# Swapping side chains on a minibinder for ATPase P

The target is ATPase P, a bacterial protein, possibly represented here by just one of its domains.

Target sequence: MLTVEVPGDFNGGTPLSLAHLVLDYNGTIAEDGALIAGVPERLAQLAEHLTIHVITADTHGTAAQKLAGLPVSLHILSPGAQSEAKADFVRALGSKQCVAVGNGRNDALMLQTAVVGVAVVQAEAAAQITLAAADVVCASIEHALDLLIYSKRLVATLRN

The site centers on an exposed strand, target S73 to I76. On one side lie a helix carrying A64, Q65 and A68 and its flanking loops; on the other are H53, F89 and L93. The binder, 64 residues long, lays its second strand alongside the target's.

Starting binder: QPPTLKEKLDENADYAEEFDSLQDAIKAGREFIKKNGLKNYILFIIPLESGKIKVYVVDAKYFQ

The predicted pose of the binder on its target:
Amino acid sequence: MLTVEVPGDFNGGTPLSLAHLVLDYNGTIAEDGALIAGVPERLAQLAEHLTIHVITADTHGTAAQKLAGLPVSLHILSPGAQSEAKADFVRALGSKQCVAVGNGRNDALMLQTAVVGVAVVQAEAAAQITLAAADVVCASIEHALDLLIYSKRLVATLRN
Amino acid sequence: QPPTLKEKLDENADYAEEFDSLQDAIKAGREFIKKNGLKNYILFIIPLESGKIKVYVVDAKYFQ
């Protein structure tokens, strides 16, 4: 559990009680299928306070291979509407307890649904609609994860 | 023909169980890993056509 108090009206003035970190794989924590440098060490650190979920189709087990030994759960999407499946997963966890991180068009609804949505704009780009759905936009996944490690950065970004 | 993901999971999991609740499925998989001191394992959460959720805990060696 990570408790973050944000001055102003973010979350209706209610402190954030974050229990879950929900991550897309391709374009978010991975580039060309490989984990981005600095991700594994940050996930290990964050797992001390958060339950970490990676959500992907992963029909061939390639993401599973890359995530081996990391303190994450791997959620395999059913065929079909991935946008709705990702958002439904966040709702099932409890939207008010989730931080979601993504880049793709099918992440927009998930980012909007989570109490904190973070978009990352990296080598594989980000969809404009996903930037619009996010509460925070980061230039790298390392910076996005660091918002939770150094939560004063998240407060400074979200306060008004 | 290489095995499907489902075939790999069904054949090699140290733990597998179906749940009605996503949160119960996640909790059960994490507790199994913790109680048994497992290292280098993967927790899979698979939605089924029945509407249930299946959990697998599998040694990562099968995905190298």

Every structure and binding effect here is a computed estimate, untested by experiment. Each mutant is made from the running best, initially the starting binder, and compared with it.

## L5→A and L22→F

Q: Is binding preserved with L5→A and L22→F together?

A: No, it is predicted to fall. Binder L5, in the first helix, originally touches target I76, while L22, in the second, rests against target F89, A92 and L93. The mutant cannot be placed reliably. Lost packing or new crowding could be responsible, but the two swaps cannot be separated.

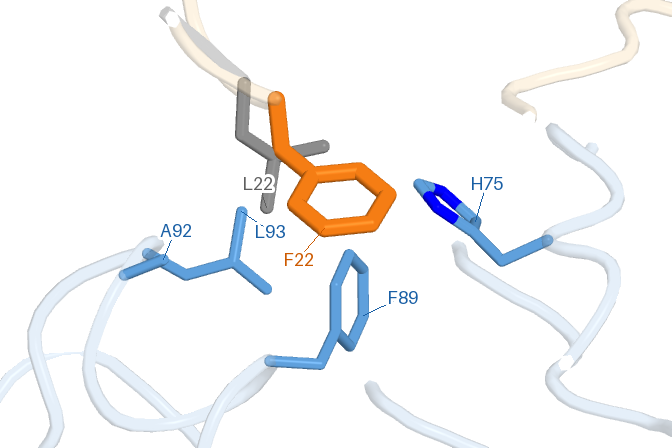
Binder L22→F, overlaid on the earlier pose, with the old side chain gray, the new one orange, and target H75, F89, A92 and L93 blue. Here and below, any dashes link polar atoms that lie close in one sampled model; a bond that most other predictions lack is treated as absent in the text.

## F63→Y

Q: Does F63→Y weaken the interaction?

A: Yes, the modeled interaction weakens. Binder F63, in the terminal loop, lies against target G61, A64 and Q65. Tyrosine's added hydroxyl may be costly to bury there, though the mutant has no dependable pose to check.

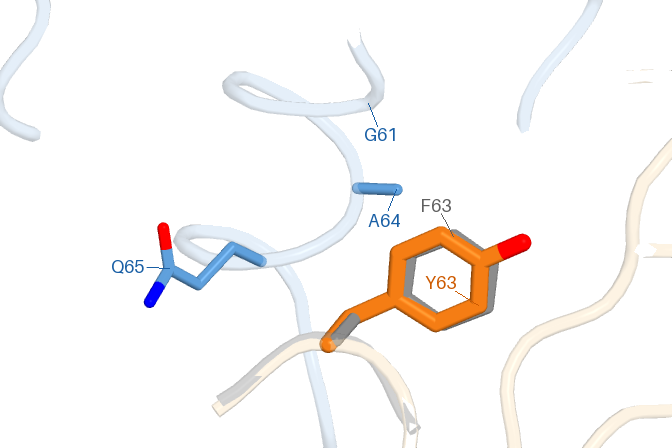
Binder F63→Y, overlaid on the earlier pose, beside target G61, A64 and Q65.

## F44→I

Q: Should we worry that F44→I might wreck binding?

A: No, it is predicted to enhance binding greatly, and becomes the running best. On the binder's pairing strand, F44 touches target A64, L74 and I76; isoleucine keeps only L74 here. Meanwhile, binder L5 gains target T59 and G61, and binder I42 reaches target L67. A smaller, strand-friendly side chain may let its neighbors settle closer.

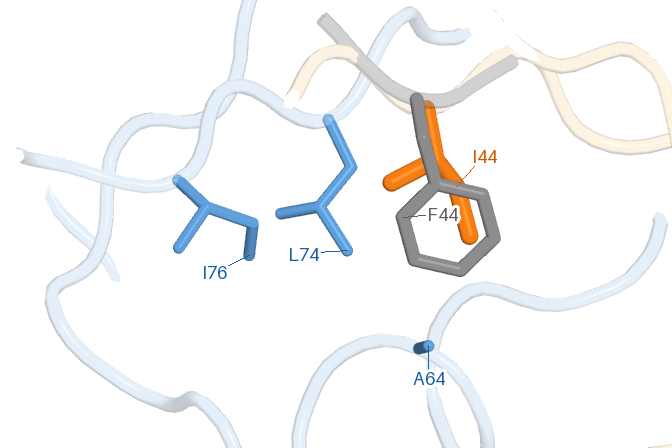
Binder F44→I with target A64, L74 and I76.

## A60→E

Q: What does A60→E do to target engagement?

A: Engagement is predicted to be far weaker. Binder A60 sits in a loop against target A68, and with glutamate no reliable bound arrangement emerges. A spot that fits a methyl group probably has little room for a long, charged side chain.

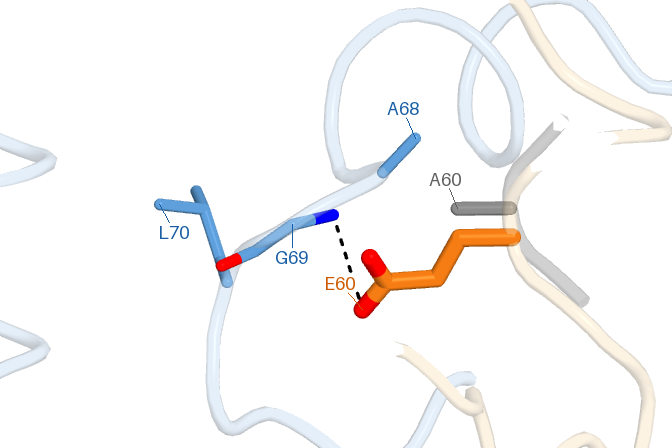
Binder A60→E near target A68, G69 and L70.

## I26→V

Q: If I26→V is made, does binding suffer?

A: No, predicted binding improves, and the swap is kept. In the binder's second helix, I26 only grazes target H53 and L93, whereas valine sits against H53. Losing one carbon may allow a neater fit against the histidine ring.

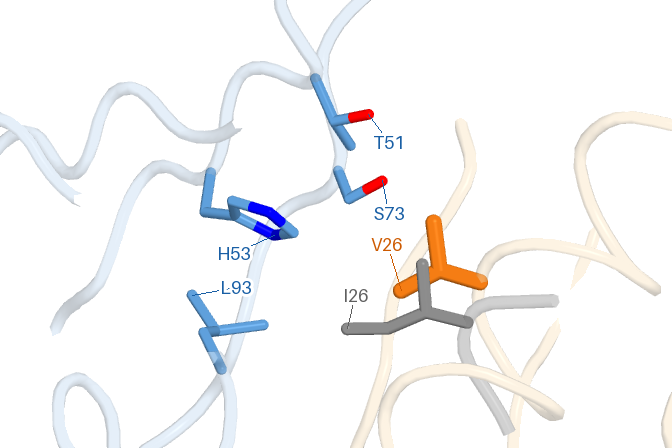
Binder I26→V among target T51, H53, S73 and L93.

## L43→S

Q: After L43→S, does binding go down?

A: No, computed binding goes up sharply, giving a new running best. This binder strand position loses its packing against target S73 but retains its backbone hydrogen bond with L74. Binder R30 gains contact with target P71 and a hydrogen bond to the V72 backbone, and binder I42 reaches target L74, although binder L5 and P47 lose some contacts. Removing leucine's bulk may let this end of the interface close up.

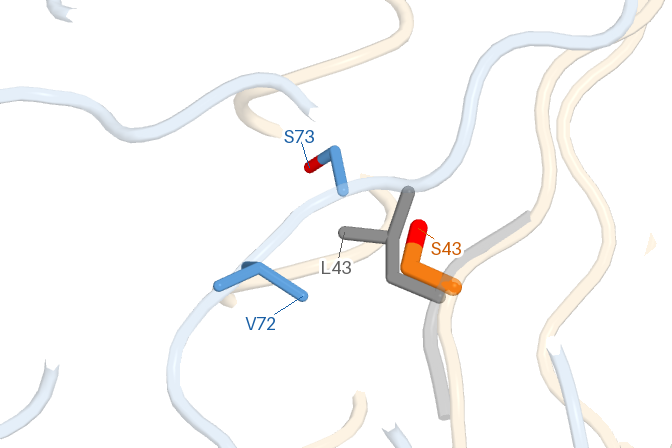
Binder L43→S beside target V72 and S73.

## V26→Y

Q: Is binding preserved in the V26→Y mutant?

A: Yes, it is predicted to be essentially preserved. Valine touches only target H53, while tyrosine also spans H20, T51 and L93. The wider footprint brings no clear benefit, so valine stays. Since so large a ring is tolerated, size alone cannot explain valine's advantage over isoleucine.

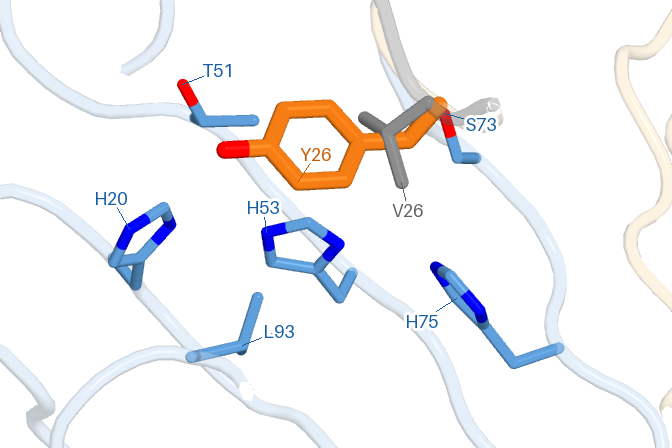
Binder V26→Y with target H20, T51, H53 and L93.

## I44→V

Q: Does I44→V weaken the interaction?

A: No, the modeled interaction is essentially unaffected. In the running best, binder I44 now touches target L74 and I76. Valine keeps I76, and binder I42 picks up target A68. Either compact, branched side chain seems adequate, and isoleucine remains.

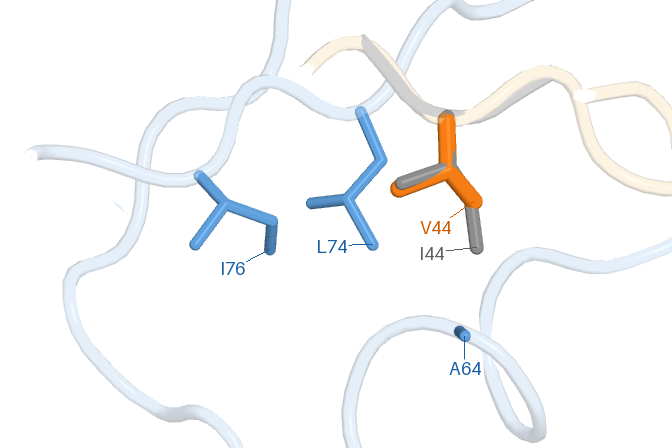
Binder I44→V with target A64, L74 and I76.

## I44→F

Q: Is I44→F a cause for concern?

A: Yes, binding is predicted to worsen. The restored phenylalanine keeps target L74 and I76 and adds A64, which binder I42 now touches too. More contact need not mean a better fit: the ring may prop the binder against the target helix in a less favorable position.

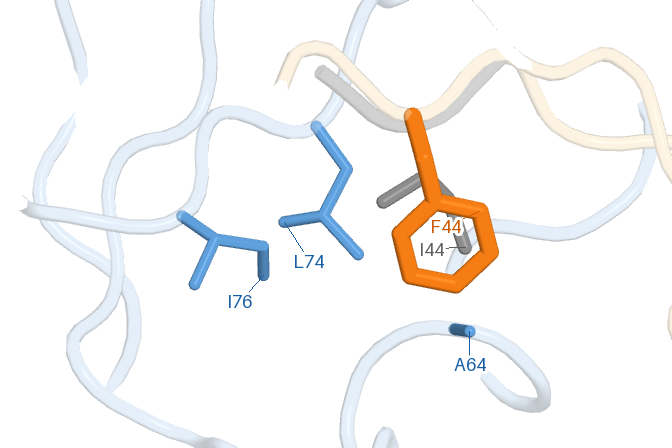
Binder I44→F with target A64, L74 and I76.

## I42→F and I44→M

Q: What do I42→F and I44→M mean for engagement?

A: Much weaker engagement is predicted. On the binder strand, F42 adds target A64 and A68 to L67 and L74, while M44 trades target I76 for A64. Binder R30 loses target P71 and V72, and binder Y41 loses its backbone hydrogen bond with target G69. The combined bulk may pry the binder off that loop, though neither swap can be blamed alone.

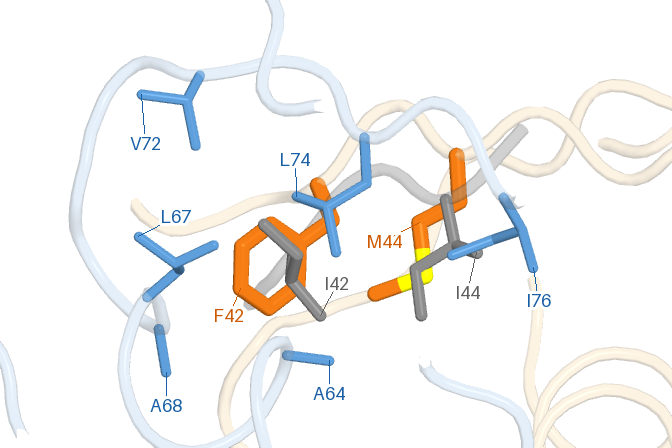
Binder I42→F and I44→M with target A64, L67, A68, V72, L74 and I76.

## F63→I

Q: Would binding suffer with F63→I?

A: No, it is expected to hold steady. Isoleucine in the binder's terminal loop keeps target A64 while giving up G61 and Q65, suggesting that an aromatic ring is dispensable here. With no clear gain, the running best keeps F63.

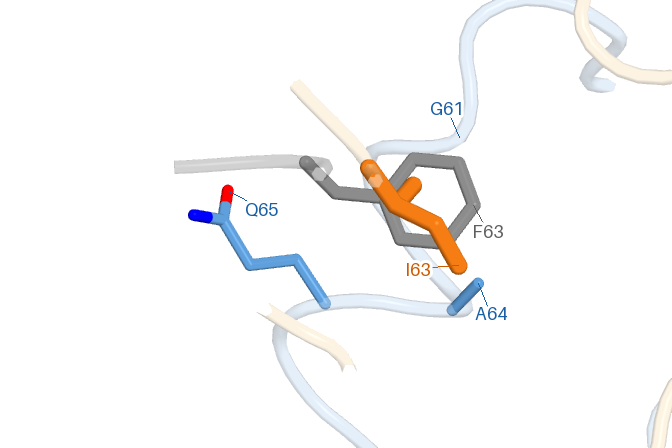
Binder F63→I beside target G61, A64 and Q65.

## V26→T

Q: Does binding drop after V26→T?

A: No, predicted binding stays level. Threonine has nearly valine's shape and likewise leans on target H53, while binder L22 gains target H75. A hydroxyl seems acceptable beside the polar histidine, but the swap is not carried forward.

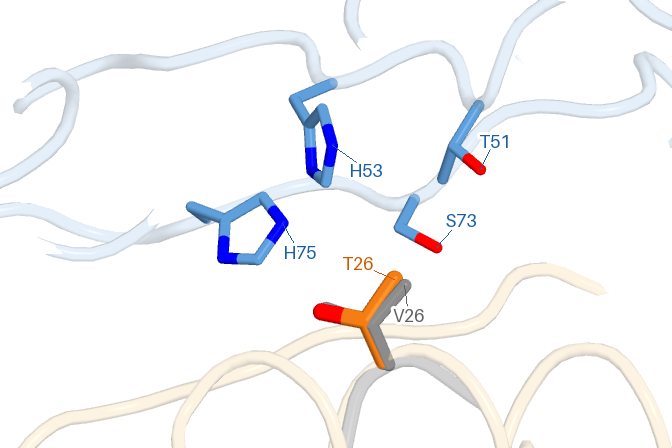
Binder V26→T among target T51, H53, S73 and H75.

## F63→Y in a new background

Q: Is binding preserved with F63→Y, now that the binder carries V26, S43 and I44?

A: No, it is again predicted to be reduced. Tyrosine keeps target G61 and A64 but loses Q65. Isoleucine loses Q65 without penalty, so the likelier cause is the hydroxyl, which lengthens the side chain and needs a hydrogen-bonding partner.

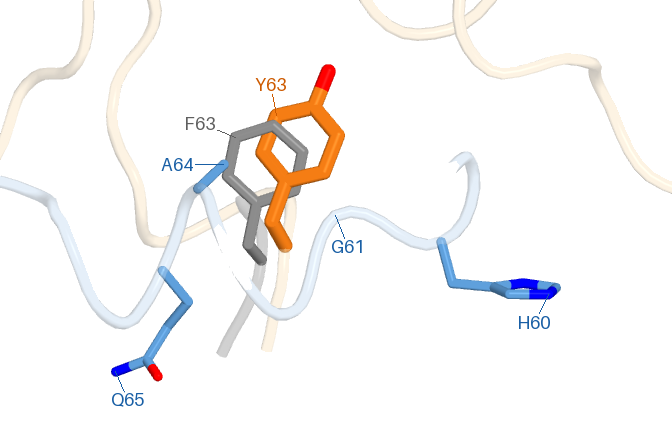
Binder F63→Y with target H60, G61, A64 and Q65.

## I45→Q

Q: Does I45→Q loosen the interaction?

A: No, the computed interaction hardly changes, and I45 stays. Both side chains on the binder strand rest against target H75, with backbone hydrogen bonds to L74 and I76 intact. Binder L22 and Q23 gain some packing, while R30 exchanges target P71 and V72 for a hydrogen bond to T51. These shifts may cancel out.

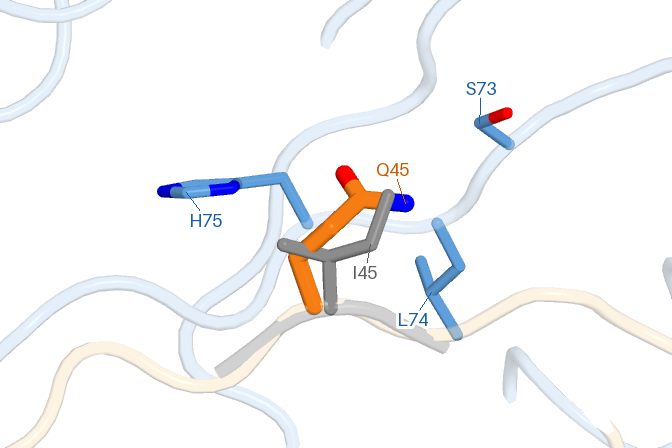
Binder I45→Q beside target S73, L74 and H75.

## I45→T and F63→L

Q: Should we worry about combining I45→T with F63→L?

A: No, the pair is predicted to enhance binding, and both join the running best. Binder T45 preserves the strand pairing and adds hydrogen bonds to target H75 and the L74 backbone. Binder L63 keeps target A64 and Q65 but releases G61. Binder L5 gains target D58 and G61, and trades packing on T59 for a backbone hydrogen bond. Threonine's short polar reach is a plausible explanation, but neither swap is tested alone.

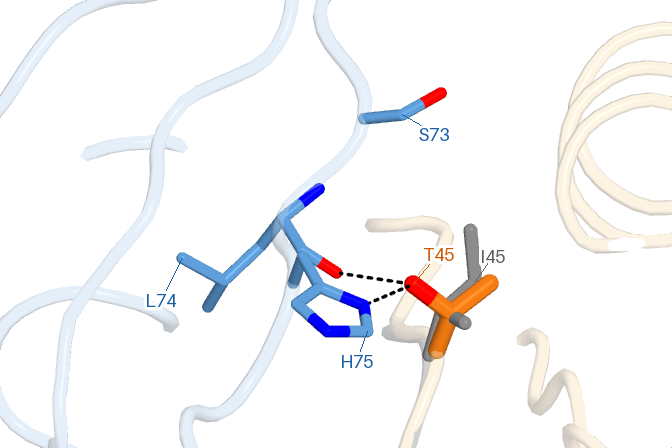
Binder I45→T beside target S73, L74 and H75.

## K8→D and L63→G

Q: How do K8→D and L63→G affect engagement?

A: Weaker engagement is predicted, so neither is kept. Binder K8, in the first helix, donates a hydrogen bond to the target H60 backbone, and binder L63 covers target A64 and Q65. Neither replacement holds a lasting contact, and binder L5 trades packing on target D58 and G61 for T59. Aspartate lacks lysine's reach and donor group, and glycine has no side chain to pack, so either could contribute.

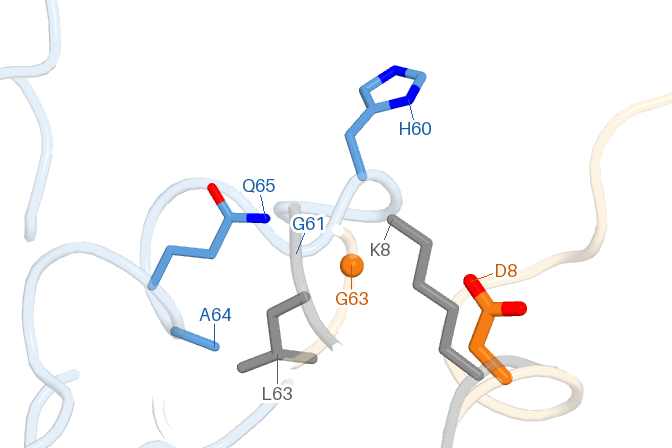
Binder L63→G and K8→D with target H60, G61, A64 and Q65.

## The resulting binder

The overall best carries I26→V, L43→S, F44→I, I45→T and F63→L. It is predicted to bind far better than the start, with a confidently modeled interface.

Final binder: QPPTLKEKLDENADYAEEFDSLQDAVKAGREFIKKNGLKNYISITIPLESGKIKVYVVDAKYLQ

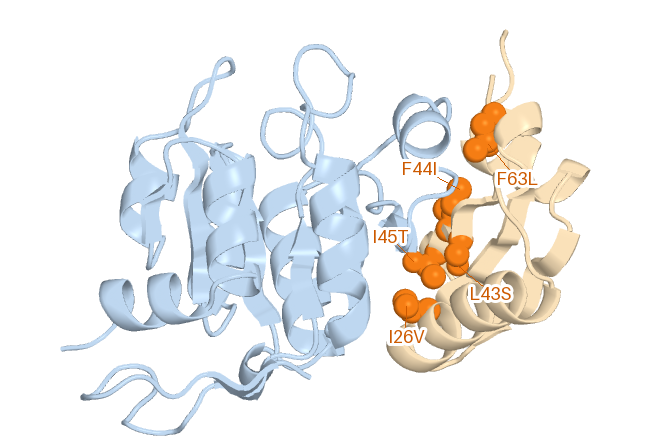
The whole final complex, with the target pale blue, the binder pale orange, and side chains that differ from the start as orange spheres.

## What this target wants

The predictions favor a binder strand that pairs with the backbone of target L74 and I76 and carries modest side chains. On the binder, that means isoleucine at 42, small serine at 43, and isoleucine or valine at 44, with 42 and 44 facing the hydrophobic patch of target L67, L74 and I76. Binder position 45 accepts nonpolar or polar residues; threonine can hydrogen-bond to target H75 and is favored in combination with binder L63.

Around the strand, the models favor a hydrophobic residue at binder 63 against target A64, and valine, threonine or tyrosine at binder 26 against target H53. The best design also retains binder L5, K8 and R30 on the target's loops, and binder L22 against target F89 and L93.

In the binder, the predictions argue against isoleucine at 26, leucine at 43, phenylalanine at 44, tyrosine at 63 and glutamate at 60. They also disfavor L5→A with L22→F, I42→F with I44→M, and K8→D with L63→G, each judged only as a pair. Along the strand especially, they favor a compact fit over a side chain that simply touches more of the target.